# Editing a nanobody against a RelE/StbE family toxin

The target is an addiction module toxin of the RelE/StbE family, from Pseudomonadota.

Target sequence: MIVVWLQDALDDLDRNIDYIAERNPSAAVDQDELITDQVSAHANFPEMGRTGRMKTTRELVIQGTAFIAVYRVKKRYKIVEVIRLLHGNQQWP

Starting nanobody, numbered sequentially along the chain: QVQLVESGGGLVQAGGSLRLSCAASGRTDNIVALGWFRQAPGKEREFVAVVLYRGDFTDYAHSVKGRFTISRDNAKNTVYLQMNSLKPEDTAVYYCAVLQLLEGRKNELYWGQGTQVTVSS

Backbone model:
């Protein structure tokens, strides 16, 4: 499946990675790679992740980070849409 | 392109063990994950196991959890599947799969040619 990051999710990623980079640039690279690698693997190896807080979405806990990817699967188009990237205690919606 | 060669399949009695190997060669940069799928005759190809290239994360299909173990050797670009306590329902062609991140945001999933595993009762 193809991964599509919606603008809100890209903004979440950039904000969180920039925050880390201000303090530890190498950690920011590591976290960015963990997030993108696991989202990509999940789109192609379907047993990863769990059901999300809302019935129309799913959540993938990003191992090795404090982040959760909120996504939805559009099977007809073979797309995984990343809706948000949340810090673990962040309230959403 | 990456090339994948599986080995280690064969005929085994129920309760037995096999170890599958898959060696990646050619273009092996930017590997994200390595895994195994299987396909029995007349069925869809199904996920078996995955390991991330980076970090220690693994995951398994429920039907093989506790019996199968995936591992990798990044220096050899090789992924392994240790299959224990084999059952007749494990009979399938087993396919190695490699996920690579290519230029831009392009994800490519590459497949081996498969190795037959047959479990007799």
């Amino acid at each position: 499946m193809i991964v599509v990051w919606l603008q809100d999710a890209l903004d979440d990623l950039d904000r969180n990675i920039d925050y880390i980079a201000e303090r530890n640039p190498s950690a920011a690279v590591d976290q960015d790679e963990l997030i993108t690698d696991q989202v990509s693997a999940h789109a192609n190896f379907p047993e990863m992740g769990r059901t999300g807080r809302m019935k129309t979405t799913r959540e993938l806990v990003i191992q090795g980070t404090a982040f959760i990817a909120v996504y939805r699967v559009k099977k007809r188009y073979k797309i995984v849409e990343v809706i948000r990237l949340l810090h673990g205690n962040q309230q959403w919606p | 392109q990456v090339q994948l060669v599986e080995s280690g399949g064969g005929l085994v009695q129920a309760g037995g063990s096999l170890r599958l190997s898959c060696a990646a060669s050619g273009r092996t940069d930017n590997i994200v994950a390595l895994g195994w799928f299987r396909q029995a005759p007349g069925k869809e190809r199904e996920f078996v196991a995955v390991v991330l290239y980076r970090g220690d994360f693994t995951d398994y299909a429920h039907s093989v959890k506790g019996r199968f173990t995936i591992s990798r050797d990044n220096a050899k670009n090789t992924v392994y599947l240790q299959m224990n306590s084999l059952k007749p329902e494990d009979t399938a062609v087993y396919y190695c799969a490699v996920l690579q991140l290519l230029e831009g945001r392009k994800n490519e999933l590459y497949w081996g040619q498969g190795t037959q595993v047959t479990v007799s009762s």

Every structure and binding effect here is a computational prediction, with no experimental measurement behind it.

## V50Y, D59L, A97F and L99Q

Q: Binder V50 and A97 rest against target F45, binder D59 against target M48, and binder L99 against target S40, A41 and N44. With V50Y, D59L, A97F and L99Q as the only differences, would predicted binding stay the same?

A: No, it would decrease, and the complex cannot be modelled reliably. Two added aromatic rings may crowd target F45, though no single edit can be blamed. The starting design remains the incumbent, the best so far.

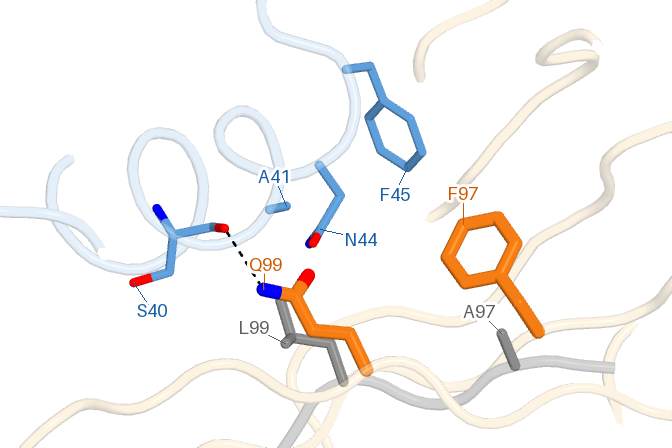
L99Q and A97F near target S40, A41, N44 and F45, with old side chains gray, new ones orange and target residues blue. Throughout, dashed lines are the polar contacts of just the one model drawn; only those that persist from model to model count as bonds in the text.

## F57D

Q: In CDR2, binder F57 lies against target M48 and Q63. Would you expect F57D to destabilise the complex?

A: Yes, it is likely destabilised, and no dependable pose emerges. A short, charged aspartate is probably a poor substitute for a ring covering methionine. The edit is dropped.

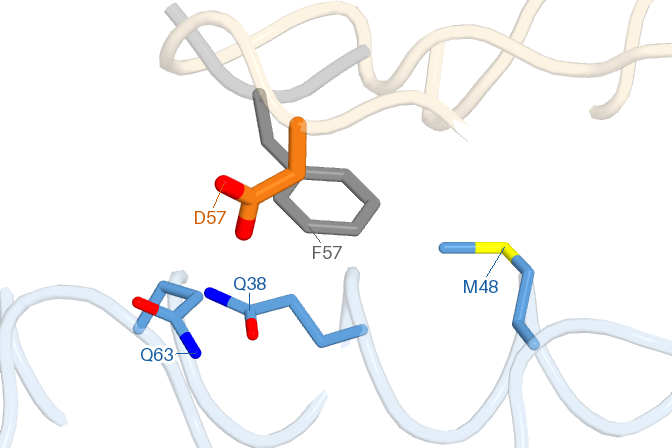
F57D with target Q38, M48 and Q63.

## G35F, F57T, D59N and N107L

Q: Binder G35 grazes target F45, binder F57 and D59 both meet target M48, and binder N107 hydrogen-bonds to target S40. Is the G35F, F57T, D59N, N107L variant predicted to bind more poorly than the incumbent?

A: Yes, and its placement is uncertain. Losing the ring at 57 could contribute, as could the bulk at 35 or leucine's lack of a side-chain hydrogen bond. The incumbent stays.

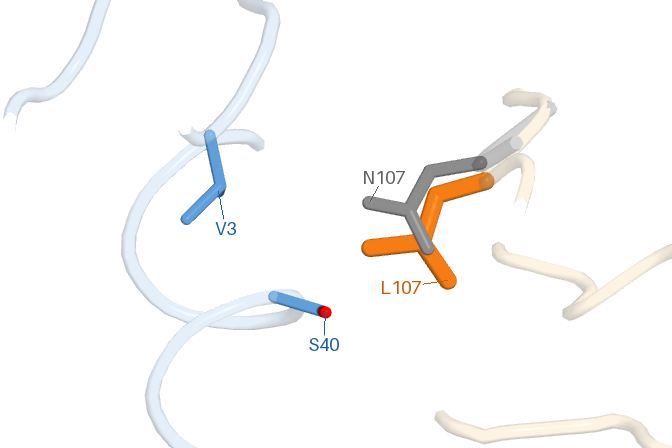
N107L laid onto the earlier design's pose, with target V3 and S40.

## A33K, D59K, L99N and L109E

Q: Binder A33 and L109 flank target F45, while binder D59 touches target M48 and binder L99 touches target S40, A41 and N44. Would A33K, D59K, L99N and L109E leave predicted binding unchanged?

A: No, it would fall, with no trustworthy arrangement of the chains. Charges placed beside phenylalanine and methionine may be costly to bury. None of these edits is kept.

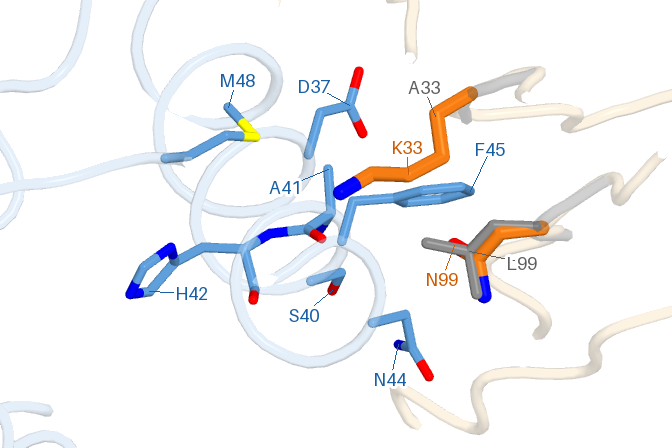
L99N and A33K laid onto the earlier design's pose, near target D37, S40, A41, N44 and F45.

## V50G, D59G, L99K and N107Q

Q: Binder V50 contacts target F45, binder D59 contacts target M48, and binder L99 and N107 share target S40. Would you expect V50G, D59G, L99K and N107Q to destabilise the complex?

A: Yes, the complex is likely less stable, and its geometry is unresolved. The glycines may remove packing and loosen the binder's strands, but the other edits could matter too. The starting design holds.

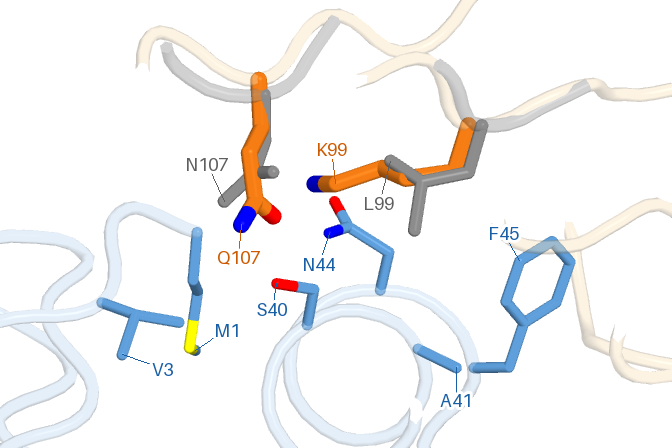
L99K and N107Q laid onto the earlier design's pose, near target S40, A41, N44 and F45.

## G55V

Q: Binder G55, in CDR2, has no lasting contact with the target. Is the G55V variant a poorer predicted binder than the incumbent?

A: No, it is a better one. V55 now nestles against target Q63, probably supplying packing surface that glycine lacks. This design becomes the incumbent.

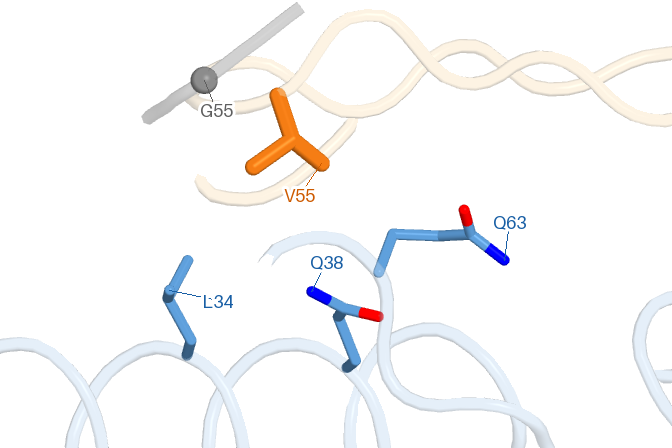
G55V with target L34, Q38 and Q63.

## L101R and N107Y

Q: In CDR3, binder L101 only brushes target D37, and binder N107 touches and hydrogen-bonds to target S40. If L101R and N107Y were the only differences from the incumbent, would predicted binding remain the same?

A: No, it would increase greatly. R101 lies along target E33 and forms salt bridges with E33 and D37. Y107 packs against target D37 and S40, and hydrogen-bonds to T36 and to both the side chain and backbone of D37. A positive charge and a polar aromatic appear to suit this acidic helix, although their shares cannot be separated. Both are carried forward.

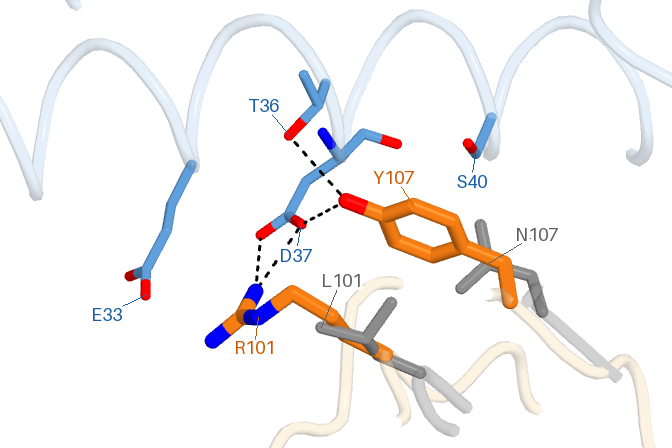
N107Y and L101R with target E33, T36, D37 and S40.

## N30D, L34M, V55S and R101L

Q: In CDR1, binder N30 makes no steady target contact and binder L34 skims target F45. Binder V55 meets target Q63, and binder R101 pairs with target E33 and D37. Would you expect N30D, L34M, V55S and R101L to destabilise the complex?

A: Yes, it is likely much less stable. The CDR1 contacts are unchanged, but S55 hardly reaches target Q63 and L101 cannot form salt bridges. These losses plausibly outweigh a new hydrogen bond from binder R105 to target T36. The incumbent stays.

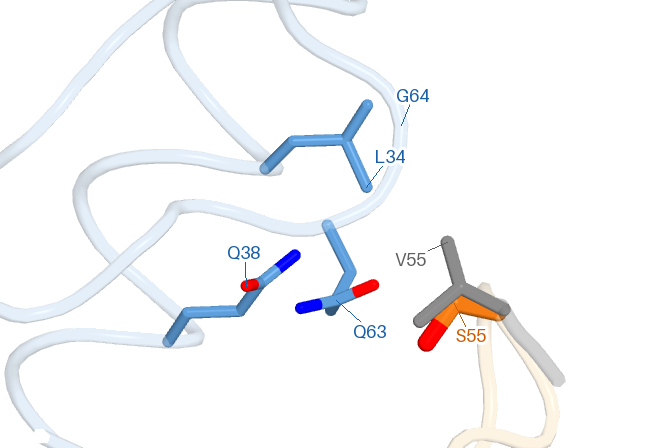
V55S with target L34, Q38, Q63 and G64.

## G104R

Q: Binder G104, in CDR3, has no consistent partner on the target. Is the G104R variant predicted to be a poorer binder?

A: No, it is about equivalent. R104 forms a salt bridge with target D32, binder R105 gains one with target D14, and binder Y107 hydrogen-bonds to the backbone of target T36. The added contacts bring no clear benefit, perhaps because water competes for them. The edit is not adopted here.

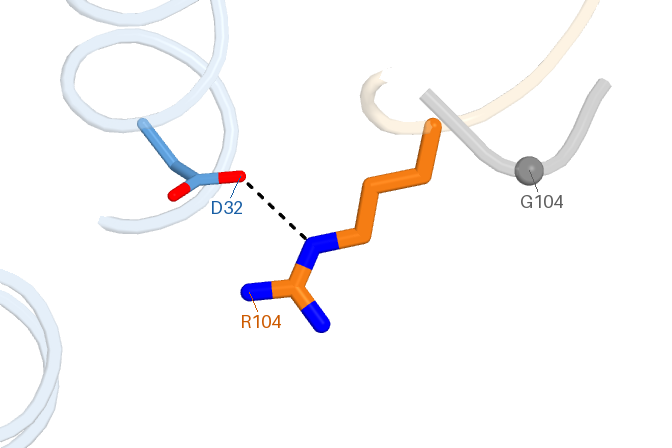
G104R with target D32.

## L34M

Q: Binder L34 makes only glancing contact with target F45. With L34M alone, would predicted binding remain the same?

A: Yes, roughly. M34 is just as peripheral, so this hydrophobic swap probably did not drive the loss in the earlier design containing it. The incumbent keeps L34.

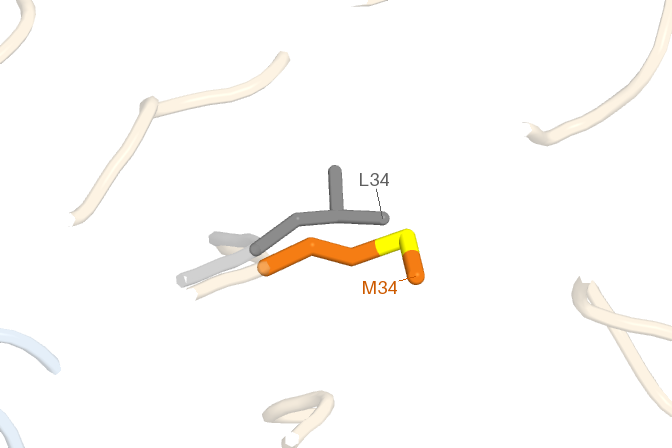
L34M, with no target residue close enough to be drawn.

## V32A, R54K, L99D and G104R

Q: Binder V32 touches target D37, and binder R54 rests on target L34 while pairing with target D30 and E33. Binder L99 covers target S40 and A41, and binder G104 has no steady partner. Would you expect V32A, R54K, L99D and G104R to destabilise the complex?

A: No, it is likely stabilised. D99 hydrogen-bonds to target S40, N44 and the backbone of A41. A32 still touches target D37, and K54 keeps target E33 and L34 but loses D30. R104 again pairs with target D32, while binder R105 gains target L13 and D14, and binder Y107 the backbone of target T36.

Since G104R alone made little difference, the polar fit of D99 is a plausible source of the gain, but it is not isolated. All four edits enter the incumbent.

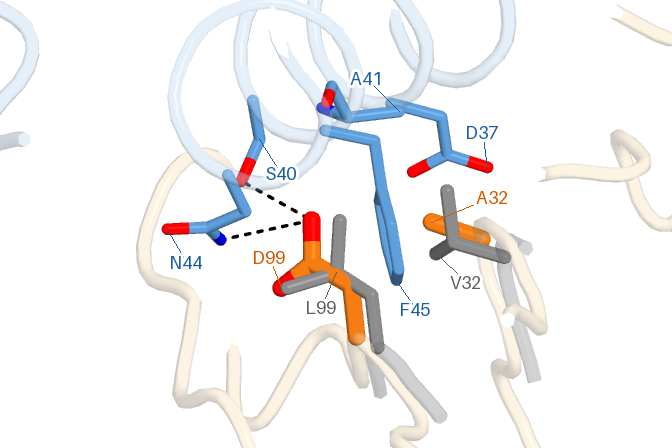
L99D and V32A with target D37, S40, A41, N44 and F45.

## Y107E and L109F

Q: Binder Y107 packs against target T36, D37 and S40 and hydrogen-bonds to the first two, while binder L109 touches target N44 and F45. Is the Y107E, L109F variant a poorer predicted binder?

A: Yes. F109 keeps leucine's partners, but E107 loses the hydrogen bonds and brings negative charge close to target D37. Binder K54 also leaves target L34, though binder R101 gains packing against target D37. Position 107 is the likelier cause, and neither edit is kept.

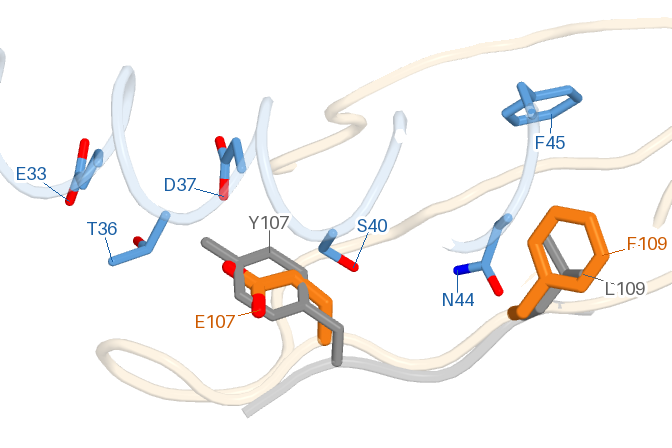
Y107E and L109F near target T36, D37, S40, N44 and F45.

## G35P

Q: Binder G35 lies just within reach of target F45. If G35P were the only difference, would predicted binding remain the same?

A: Yes, about the same. P35 also has little contact with F45. Binder A33 and F37 lose target F45, binder F47 shifts from target P46 to M48, and binder R105 reaches target W5. These gains and losses may cancel. The incumbent stays.

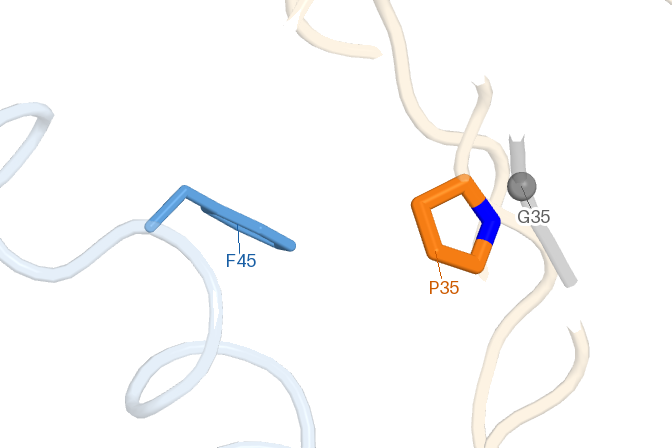
G35P with target F45.

## V50L, F57T, D99S and R101K

Q: Binder V50 contacts target F45, and binder F57 contacts target M48 and Q63. Binder D99 hydrogen-bonds to target S40, A41 and N44, and binder R101 bridges target E33 and D37. Would you expect V50L, F57T, D99S and R101K to destabilise the complex?

A: Yes, it is likely destabilised. T57 loses target M48, S99 loses the hydrogen bonds, and K101 pairs only with target E33. Binder A33 and A97 also part from target F45. L50 reaches target M48 and binder K54 trades target L34 for D37, but these adjustments apparently do not compensate. The edits are discarded.

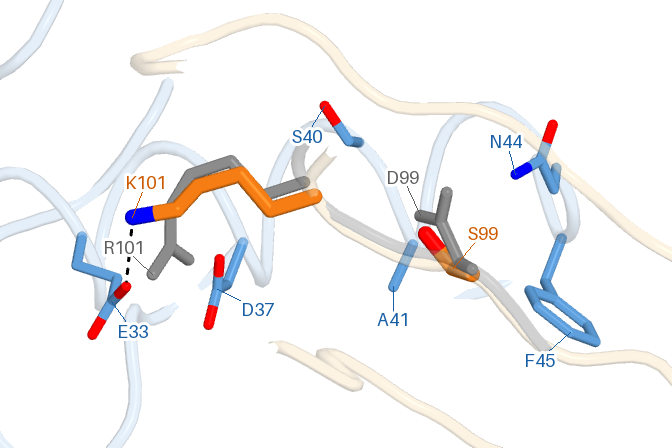
D99S and R101K near target E33, D37, S40, A41 and N44.

## V50P, R101K, R105Y and Y107R

Q: Binder V50 meets target F45, binder R101 pairs with target E33 and D37, and binder Y107 hydrogen-bonds to target T36 and D37. Binder R105 lies on target L13 and T36 and pairs with target D14 and D32. Is the V50P, R101K, R105Y, Y107R variant predicted to bind more poorly?

A: Yes, far more poorly. Y105 keeps the packing but loses the salt bridges, and K101 loses target D37. R107 pairs with target D37 and still hydrogen-bonds to T36, but lacks tyrosine's bonds to the backbone. P50 still touches target F45, yet may distort its strand, and binder D59 loses target M48. Several losses probably add up. The incumbent stays.

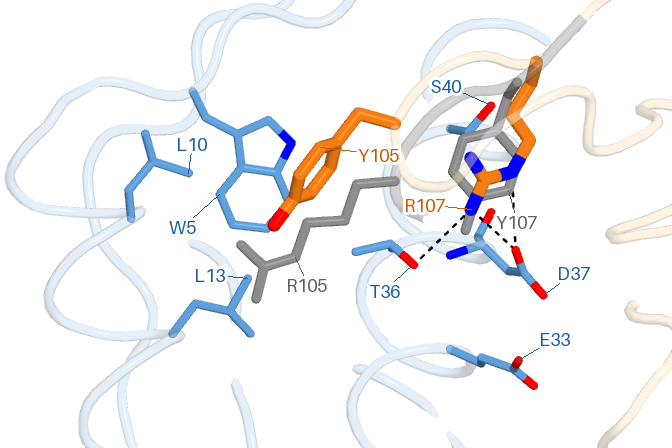
Y107R and R105Y near target L13, E33, T36, D37 and S40.

## Y107D

Q: Binder Y107 sits against target T36, D37 and S40, hydrogen-bonding to T36 and D37. With Y107D alone, would predicted binding remain the same?

A: No, it would decrease. D107 retains only packing against target S40 and puts a like charge near target D37. Binder R105 loses target L13 and D32, while binder R101 gains packing against target D37. As with glutamate, repulsion and the loss of tyrosine's contacts are the likely reasons. The edit is dropped.

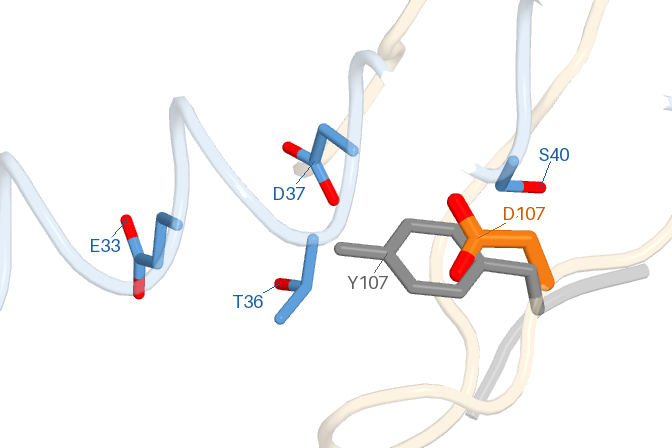
Y107D with target E33, T36, D37 and S40.

## The final design

The best design overall carries V32A, R54K, G55V, L99D, L101R, G104R and N107Y. It is predicted to bind far better than the starting nanobody, and its interface is modelled with confidence.

Final sequence: QVQLVESGGGLVQAGGSLRLSCAASGRTDNIAALGWFRQAPGKEREFVAVVLYKVDFTDYAHSVKGRFTISRDNAKNTVYLQMNSLKPEDTAVYYCAVDQRLERRKYELYWGQGTQVTVSS

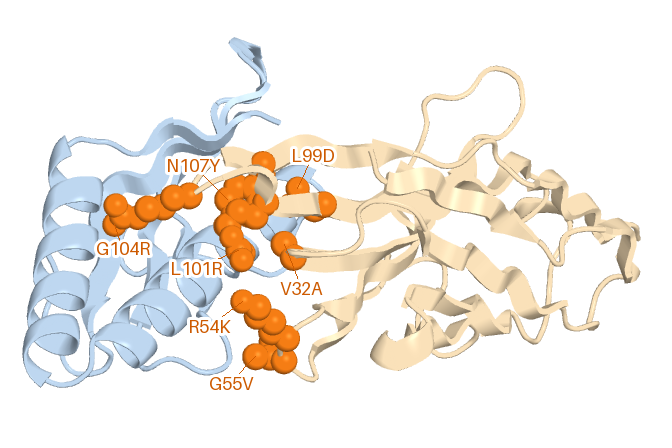
The final complex, with the target pale blue, the binder pale orange and side chains that differ from the start as orange spheres.

## What this target wants from a binder

The predictions favor positive side chains facing the target's acidic helices: binder R101 at target E33 and D37, binder R105 at target D14 and D32, and binder K54 at target E33. Arginine at 101 reaches both acids, where lysine reaches only E33. More charge does not guarantee a gain, as G104R shows.

Along target T36 to N44, they favor hydrogen bonding, with tyrosine at binder 107 and, less certainly, aspartate at 99. Near target M48 and Q63, they favor nonpolar packing from binder F57 and V55. Target F45 is surrounded by binder A33, F37, F47, V50, A97 and L109, a nonpolar lining that is unchanged from the start.

The predictions argue against acidic residues at binder 107 and aspartate at 57. Stripping positive charge from 101 or 105, or putting charges around target F45, also looks unfavorable, though that evidence comes only from combined edits.